# Reshaping an antibody against an archaeal DUF357 protein

The antibody Fv covers a mostly helical face of an archaeal DUF357 domain-containing protein, where tyrosines lie among acidic and basic side chains.

Target sequence: MLKELVSKYVQTTERVLSDIHITKGSILVDVEKTQGVIEMAQRYLEDAKYYQKRNKLETSLASVAYCEGLLDALRLLGIVEFSW

Starting antibody: VH: QVQLQQSDAELVKPGASVKISCKASGYTDDDDSFHWAKQKPEQGLEWIGYIYLKKNKIKYNEKFKGKATLTADKSSSTAYMQLNSLTSEDSAVYFCKRYHFEHWGQGTTLTVSS VL: DIQMTQSPASLSVSVGETVTITCRASENLIMRFAWYQQKQGKSPQLLVYAVDPLEDGVPSRFSGSGSGTQYSLKINSLQSEDFGSYYCQHDFVYTITFGGGTRLEIK

Here is the predicted structure of the unmutated complex.
């Protein structure tokens, strides 16, 4: 049921945020790692289209939202450039 | 609904090559992928690689590079997998599937017998 | 490459019991996980996609769950038609990895 699935994601994310910590120092993000994240985002977008056509709208929305999150994280970090 | 029809079982001698086909019918979607998997008797599934009909994408599991060659015929919506230099280790059921989870071919049994 | 560890490798149980099969992946990926049932001599059939949702026509006694690197398939009140083999699948940008499988047998 959608209600239970949403509750699961909320609880999981709350636990992650309560445990998250910033590692020390700077990191290098090379083009290959950046391209890997972009390809993963593209995979989630393609899945969202697939689920949309199958009328699995909950899974479709979750997939495209995750895709947007990956891209927006790269943008906010200054690793890629685009506008919504 | 997509259906995947694979070619019939093959019995071949060591050192030979074989070409297994997978024909898609009922395709009306943007998913033009064909993935291949190997399953030896009473063993698990092992991914071989994929090919796309239209997007000119091919990728192999490193374990199967040189063993498998993937090709496709866009006009017939058919993917092919050629297996070379066959040994008894190649005896297995080979499945094709779409990338999206629910569409599998019926499997093609290959027996390599000396 | 993602490593997949599926357990148990085999399980002997009675009709009506509850079974849990687990897979641990070497990588965390959101919604990149599926479960299949395979009857002897047949192609795998999808049970669960995107970690939790059931494929259409799958009985509600099946449930998928997982977070992080650990994923589970649970079968409540096992029926005689549920015996066979079960495989987890993880994918990463079109690269597919299967778990080693679990053979579920009648005790």
């Amino acid at each position: 049921m959608l209600k239970e699935l949403v509750s699961k994601y909320v609880q999981t994310t709350e636990r992650v945020l309560s445990d998250i910590h910033i590692t020390k120092g700077s990191i290098l993000v090379d083009v290959e790692k950046t391209q890997g994240v972009i390809e993963m985002a593209q995979r989630y977008l393609e899945d969202a289209k697939y689920y949309q056509k199958r009328n699995k709208l909950e899974t479709s929305l979750a997939s495209v939202a995750y895709c947007e999150g990956l891209l927006d994280a790269l943008r906010l970090l200054g690793i890629v450039e685009f506008s919504w | 609904q997509v259906q995947l029809q694979q070619s019939d079982a093959e019995l071949v001698k060591p050192g030979a090559s074989v070409k297994i086909s997978c024909k898609a019918s009922g395709y009306t979607d943007d998913d033009d992928s064909f993935h291949w998997a190997k399953q030896k008797p009473e063993q698990g599934l092992e991914w071989i690689g994929y090919i796309y009909l239209k997007k000119n994408k091919i990728k192999y599991n490193e374990k199967f590079k040189g063993k498998a060659t993937l090709t496709a015929d866009k006009s017939s919506s058919t993917a092919y997998m050629q297996l070379n230099s066959l040994t008894s280790e190649d005896s297995a059921v080979y499945f094709c599937k779409r990338y999206h989870f629910e569409h599998w071919g019926q499997g093609t049994t290959l027996t390599v017998s000396s | 490459d993602i490593q997949m560890t599926q357990s148990p490798a085999s399980l002997s149980v009675s009709v009506g019991e509850t079974v849990t099969i687990t897979c641990r992946a070497s990588e965390n990926l959101i919604m990149r996980f599926a479960w299949y049932q395979q009857k002897q001599g047949k192609s795998p059939q999808l049970l669960v996609y995107a970690v939790d949702p059931l494929e259409d026509g799958v009985p509600s006694r099946f449930s998928g769950s997982g977070s992080g690197t650990q994923y589970s398939l649970k079968i409540n009140s096992l029926q005689s038609e549920d015996f066979g083999s079960y495989y987890c699948q993880h994918d990463f940008v079109y690269t597919i990895t299967f778990g080693g499988g679990t053979r579920l047998e009648i005790k």

Numbering runs sequentially along each chain. All structures and binding outcomes here come from computed models of the complex, not from measurements. Each step modifies the parent, the best design so far.

## Step 1: heavy-chain D29A, light-chain L29K

Heavy-chain Asp29 forms a salt bridge with target Arg54, and light-chain Leu29 rests on target Met40. What happens when one loses a charge and the other gains one?

Result: Predicted affinity falls sharply, and no reliable binding pose emerges. Losing the bridge and placing lysine against a nonpolar methionine could both contribute.

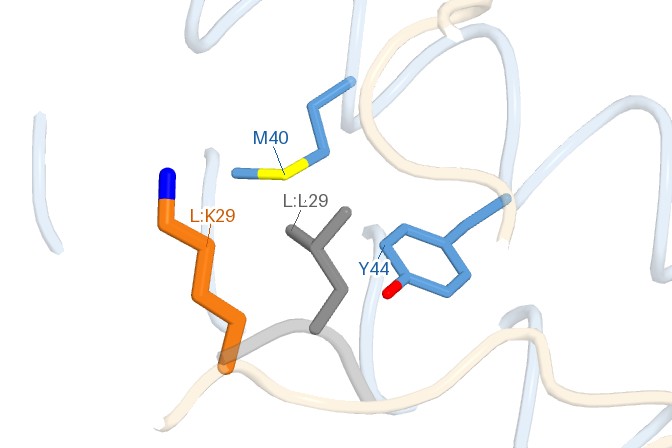
Light-chain L29K near target Met40 and Tyr44, with the old side chain gray, the new one orange and target residues blue. Dashes in these pictures mark polar contacts in a single prediction; the discussion ignores those that don't recur across predictions.

## Step 2: light-chain P53L, D56G

Light-chain Pro53 grazes target Thr59, while light-chain Asp56 pairs with target Lys56. How do leucine and glycine compare?

Result: The modelled interaction gets much weaker, leaving the antibody's placement uncertain. Glycine cannot make the salt bridge, and both swaps may loosen CDR-L2.

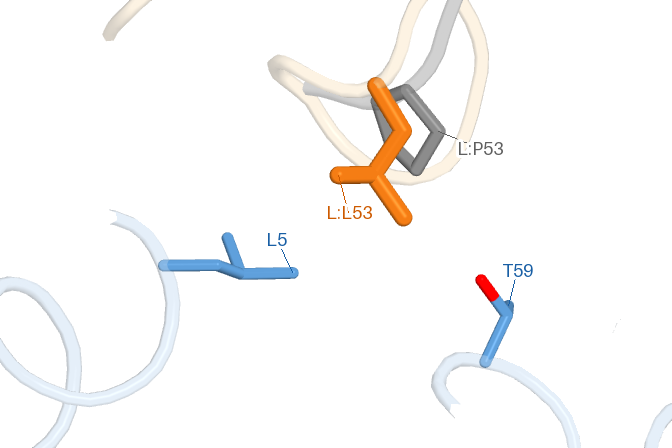
Light-chain P53L, overlaid on the parent's pose, near target Leu5 and Thr59.

## Step 3: heavy-chain D30N, light-chain I30R

Heavy-chain Asp30 pairs with target Lys53. Light-chain Ile30 lies against target Tyr66, its backbone hydrogen-bonding to target Tyr44. What do asparagine and arginine change?

Result: Predicted affinity is lower. Both new residues only brush the target, and light-chain Leu29 leaves target Met40. Lost packing and charge pairing probably outweigh a new bridge from light-chain Asp56 to target Arg54.

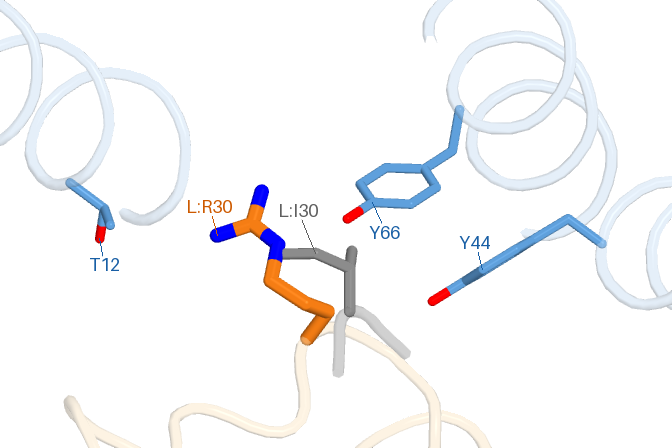
Light-chain I30R near target Thr12, Tyr44 and Tyr66.

## Step 4: light-chain V93A, I96W

In CDR-L3, light-chain Val93 just reaches target Met40, and light-chain Ile96 has no lasting target contact. Does resizing them matter?

Result: Predicted affinity rises, and this becomes the parent. Neither new residue steadily touches the target, but heavy-chain His100 gains packing against target Glu46, and light-chain Asp56 pairs with target Arg54. The benefit may be indirect, through loop positioning.

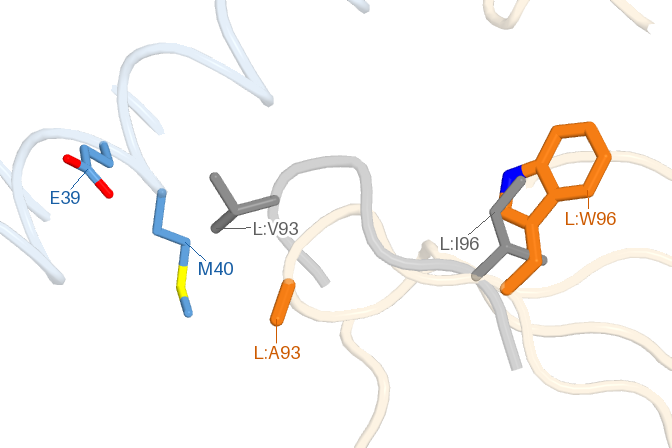
Light-chain V93A and I96W with target Glu39 and Met40.

## Step 5: light-chain Y49W, F92K

Light-chain Tyr49, a framework residue, nestles against target Tyr51, Lys56 and Thr59; light-chain Phe92 has no steady target partner. What follows from a larger ring and an added charge?

Result: Predicted affinity is far lower, with no dependable pose. Tryptophan may crowd its site, or lysine may disturb CDR-L3.

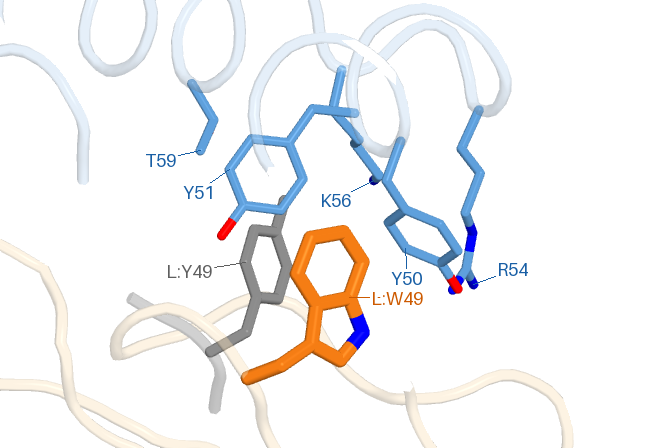
Light-chain Y49W near target Tyr51, Lys56 and Thr59.

## Step 6: light-chain I30H, M31L

Light-chain Ile30 engages target Tyr44 and Tyr66, and light-chain Met31 covers target Ala62. How do histidine and leucine fare here?

Result: The modelled interaction weakens greatly, and the complex has no convincing arrangement. A polar ring and a branched leucine may fit less well than isoleucine and flexible methionine.

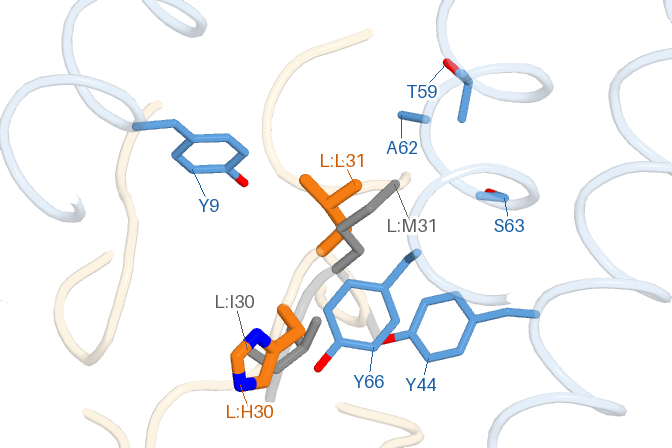
Light-chain I30H and M31L near target Tyr44, Ala62 and Tyr66.

## Step 7: heavy-chain H100Y, light-chain I30H

Heavy-chain His100 contacts target Glu46, Asp47 and Tyr50, hydrogen-bonding to the aspartate. Light-chain Ile30 leans on target Tyr66. What do new rings at both positions bring?

Result: Predicted affinity falls. Yet heavy-chain Tyr100 adds a hydrogen bond to the backbone of target Asp47, and light-chain His30 adds one to target Tyr66. The contacts do not explain the loss.

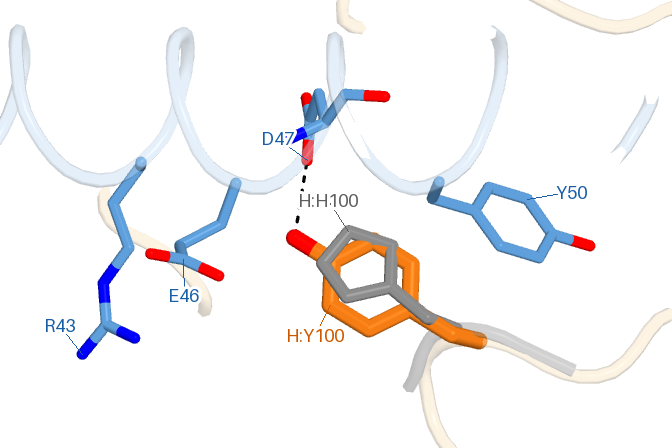
Heavy-chain H100Y near target Glu46, Asp47 and Tyr50.

## Step 8: light-chain R32K, D91S

Light-chain Arg32 lies against target Tyr44 and bridges to target Asp47; light-chain Asp91 has no persistent target contact in this parent. Can lysine and serine stand in?

Result: Predicted affinity falls steeply. Lysine keeps both contacts but sits near the positive target Arg43. Removing a negative charge from the antibody, or arginine's flat guanidinium group, may be costly.

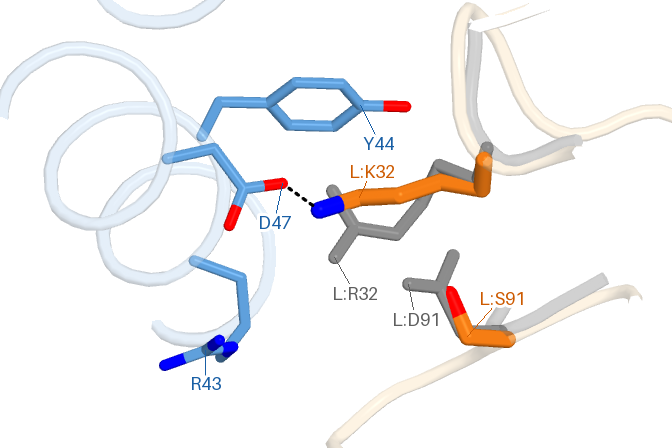
Light-chain R32K and D91S near target Arg43, Tyr44 and Asp47.

## Step 9: light-chain I30V, F92Y

Light-chain Ile30, against target Tyr66, loses a carbon, while light-chain Phe92, without a regular target contact, gains a hydroxyl. Do such small swaps register?

Result: Predicted affinity is essentially unchanged, so the parent stays. Valine keeps the backbone hydrogen bond and touches target Tyr44 and Tyr66, while the new tyrosine reaches target Met40. Similar chemistry seems tolerated.

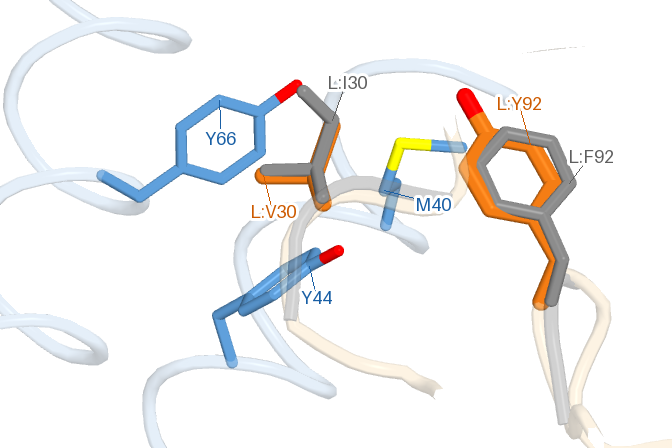
Light-chain I30V and F92Y near target Met40, Tyr44 and Tyr66.

## Step 10: heavy-chain Y52F, light-chain D52I

Heavy-chain Tyr52 skims target Arg43. Light-chain Asp52 touches target Leu5 and pairs with target Lys8. What if both become nonpolar?

Result: The modelled interaction gets weaker. Phenylalanine makes no steady contact, while isoleucine lies against target Glu4, Leu5 and Lys8. That packing probably cannot replace the salt bridge.

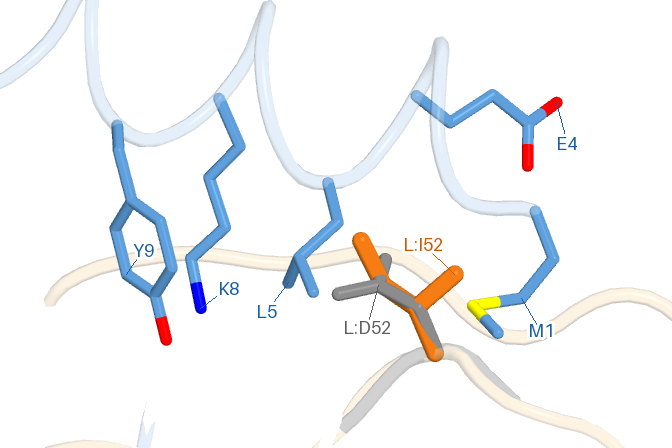
Light-chain D52I near target Glu4, Leu5 and Lys8.

## Step 11: light-chain Y49W, D56E

Light-chain Tyr49 meets target Tyr51, Lys56 and Thr59, and light-chain Asp56 bridges target Arg54 and Lys56. How do larger versions of each behave?

Result: Predicted affinity is much lower, without a trustworthy pose. Both designs with Y49W share this outcome, suggesting limited room, though neither isolates that swap.

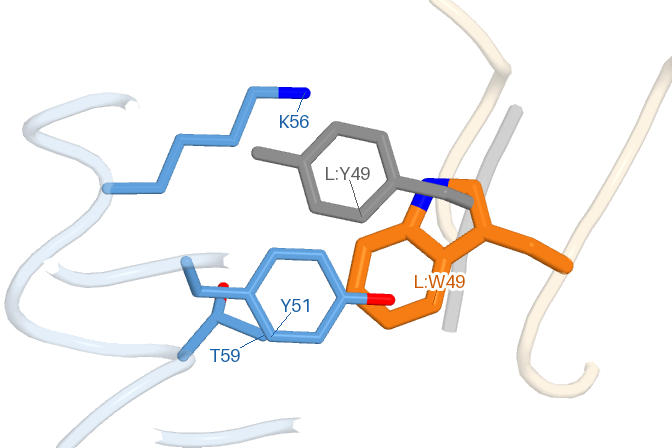
Light-chain Y49W beside target Tyr51, Lys56 and Thr59.

## Step 12: heavy-chain S33E, light-chain F92H

Neither heavy-chain Ser33 nor light-chain Phe92 consistently touches the target. What comes of glutamate and histidine there?

Result: The modelled interaction gets stronger, and both swaps pass into the parent. Glutamate forms a salt bridge with target Arg43, which also gains packing from heavy-chain Tyr99; histidine makes no steady contact. The acid plausibly offsets the positive light-chain Arg32 now close by, though the swaps' contributions cannot be separated.

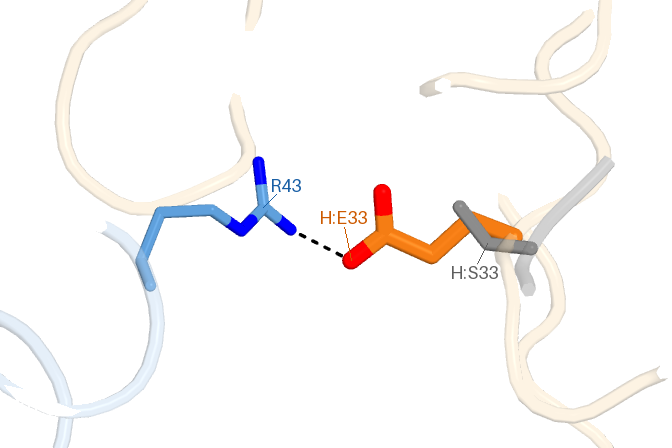
Heavy-chain S33E beside target Arg43.

## Step 13: heavy-chain H100Y, light-chain R32K

Both original residues engage target Asp47: heavy-chain His100 by a hydrogen bond, light-chain Arg32 by a salt bridge. What happens when they change together?

Result: Predicted affinity falls a long way. Both links survive and tyrosine adds a bond to the target backbone, but light-chain Leu29 loses target Met40. CDR-L1 may have shifted.

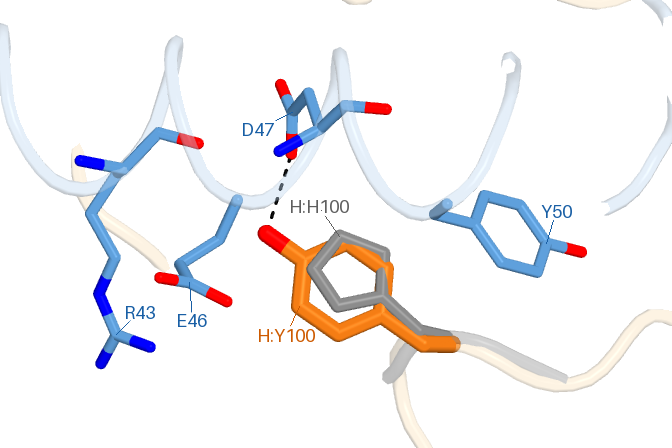
Heavy-chain H100Y with target Arg43, Glu46, Asp47 and Tyr50.

## Step 14: heavy-chain K57R, light-chain R32K

Heavy-chain Lys57 pairs with target Glu39, and light-chain Arg32 with target Asp47. Are the two basic side chains interchangeable?

Result: The modelled interaction is far weaker. Heavy-chain Arg57 loses the bridge and approaches the like-charged target Arg43. Light-chain Lys32 holds its contacts, but its loop loses packing on target Met40 and the backbone bond to target Tyr44. Either disruption could matter.

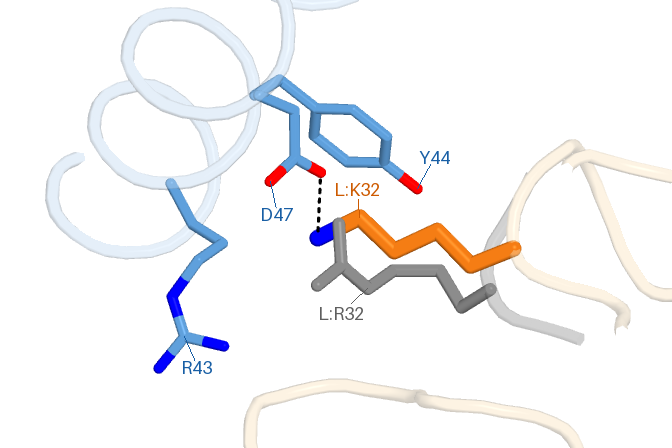
Light-chain R32K near target Arg43, Tyr44 and Asp47.

## Step 15: heavy-chain E33Q, light-chain R32K

Heavy-chain Glu33 bridges to target Arg43, while light-chain Arg32 engages target Tyr44 and Asp47. What do a neutral amide and a lysine do here?

Result: Predicted affinity falls heavily, and the antibody cannot be placed with confidence. Glutamine cannot form the bridge, possibly leaving neighboring positive charges unbalanced, and lysine may add to the loss.

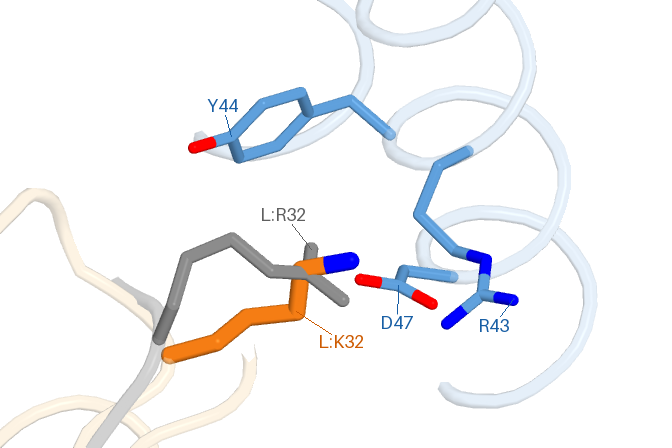
Light-chain R32K, overlaid on the parent's pose, near target Arg43, Tyr44 and Asp47.

## Step 16: heavy-chain F101P, light-chain I30H

Heavy-chain Phe101 lightly touches target Tyr50, and light-chain Ile30 meets target Tyr44 and Tyr66. How does the interface respond to proline and histidine?

Result: Predicted affinity is lower. Histidine hydrogen-bonds to target Tyr66 but loses the backbone bond to target Tyr44. Heavy-chain Glu102 loses its bond to target Tyr50 and packing against target Arg54, perhaps because proline reshapes CDR-H3.

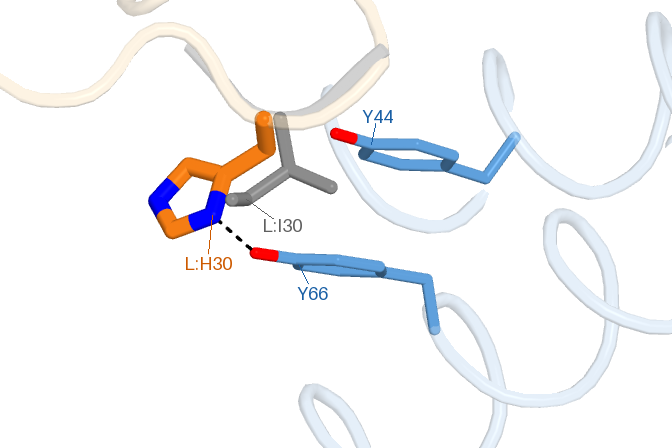
Light-chain I30H near target Tyr44 and Tyr66.

## Step 17: light-chain I30H, R32K

Between them, light-chain Ile30 and Arg32 contact target Tyr44, Asp47 and Tyr66. What does replacing both do?

Result: The modelled interaction gets much weaker. Those contacts persist, but packing against target Met40, Arg54 and Ser63 diminishes elsewhere. Every design with R32K falls far below its parent, suggesting that arginine's shape matters, although that swap never appears alone.

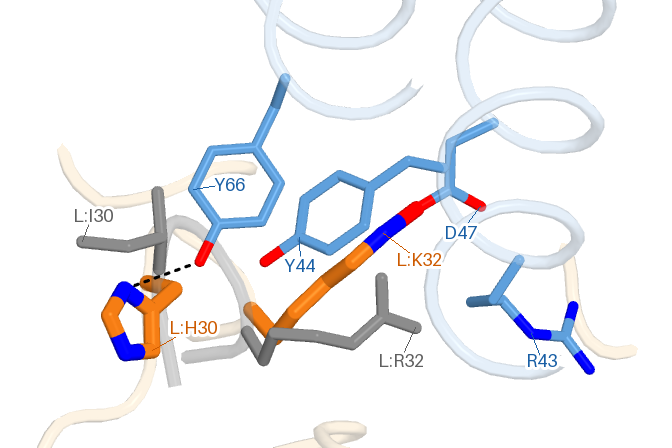
Light-chain R32K and I30H near target Arg43, Tyr44, Asp47 and Tyr66.

## What this target wants

The best design comes from step 12 and carries heavy-chain S33E with light-chain F92H, V93A and I96W. Its predicted affinity is far higher than the starting antibody's, and its interface is modelled with moderate confidence.

Final antibody: VH: QVQLQQSDAELVKPGASVKISCKASGYTDDDDEFHWAKQKPEQGLEWIGYIYLKKNKIKYNEKFKGKATLTADKSSSTAYMQLNSLTSEDSAVYFCKRYHFEHWGQGTTLTVSS VL: DIQMTQSPASLSVSVGETVTITCRASENLIMRFAWYQQKQGKSPQLLVYAVDPLEDGVPSRFSGSGSGTQYSLKINSLQSEDFGSYYCQHDHAYTWTFGGGTRLEIK

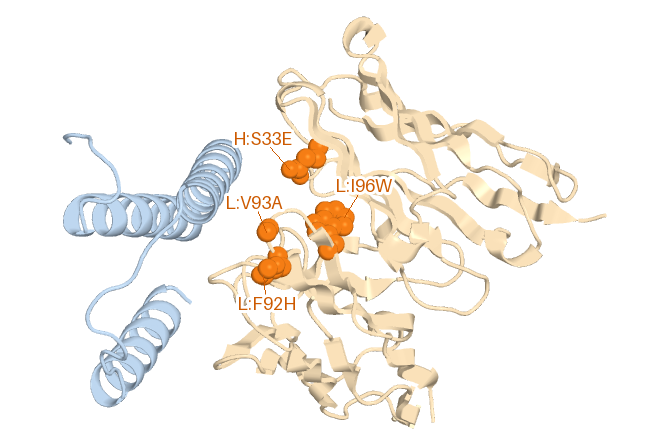
The final complex, with the target pale blue, the antibody pale orange and side chains that differ from the start as orange spheres.

Since swaps come in pairs, single-position preferences are inferences. The predictions favor acids facing the target's bases: heavy-chain Glu33 at target Arg43, heavy-chain Glu102 at target Arg54, light-chain Asp52 at target Lys8, and light-chain Asp56 at target Arg54 and Lys56. Conversely, heavy-chain Lys57 meets target Glu39, while light-chain Arg32 and heavy-chain His100 share target Asp47.

For packing, they favor nonpolar light-chain Leu29 and Met31, isoleucine or valine between them, and light-chain Tyr49 against target Tyr51. Residues without direct contact, such as light-chain Ala93 and Trp96 together, can also help.

The predictions disfavor designs that remove these salt bridges, put tyrosine at heavy-chain 100 or proline at 101, or give the light chain lysine at 29 or 32, histidine or arginine at 30, or tryptophan at 49. Neither preserving a charge nor adding a hydrogen bond ensures that predicted affinity holds.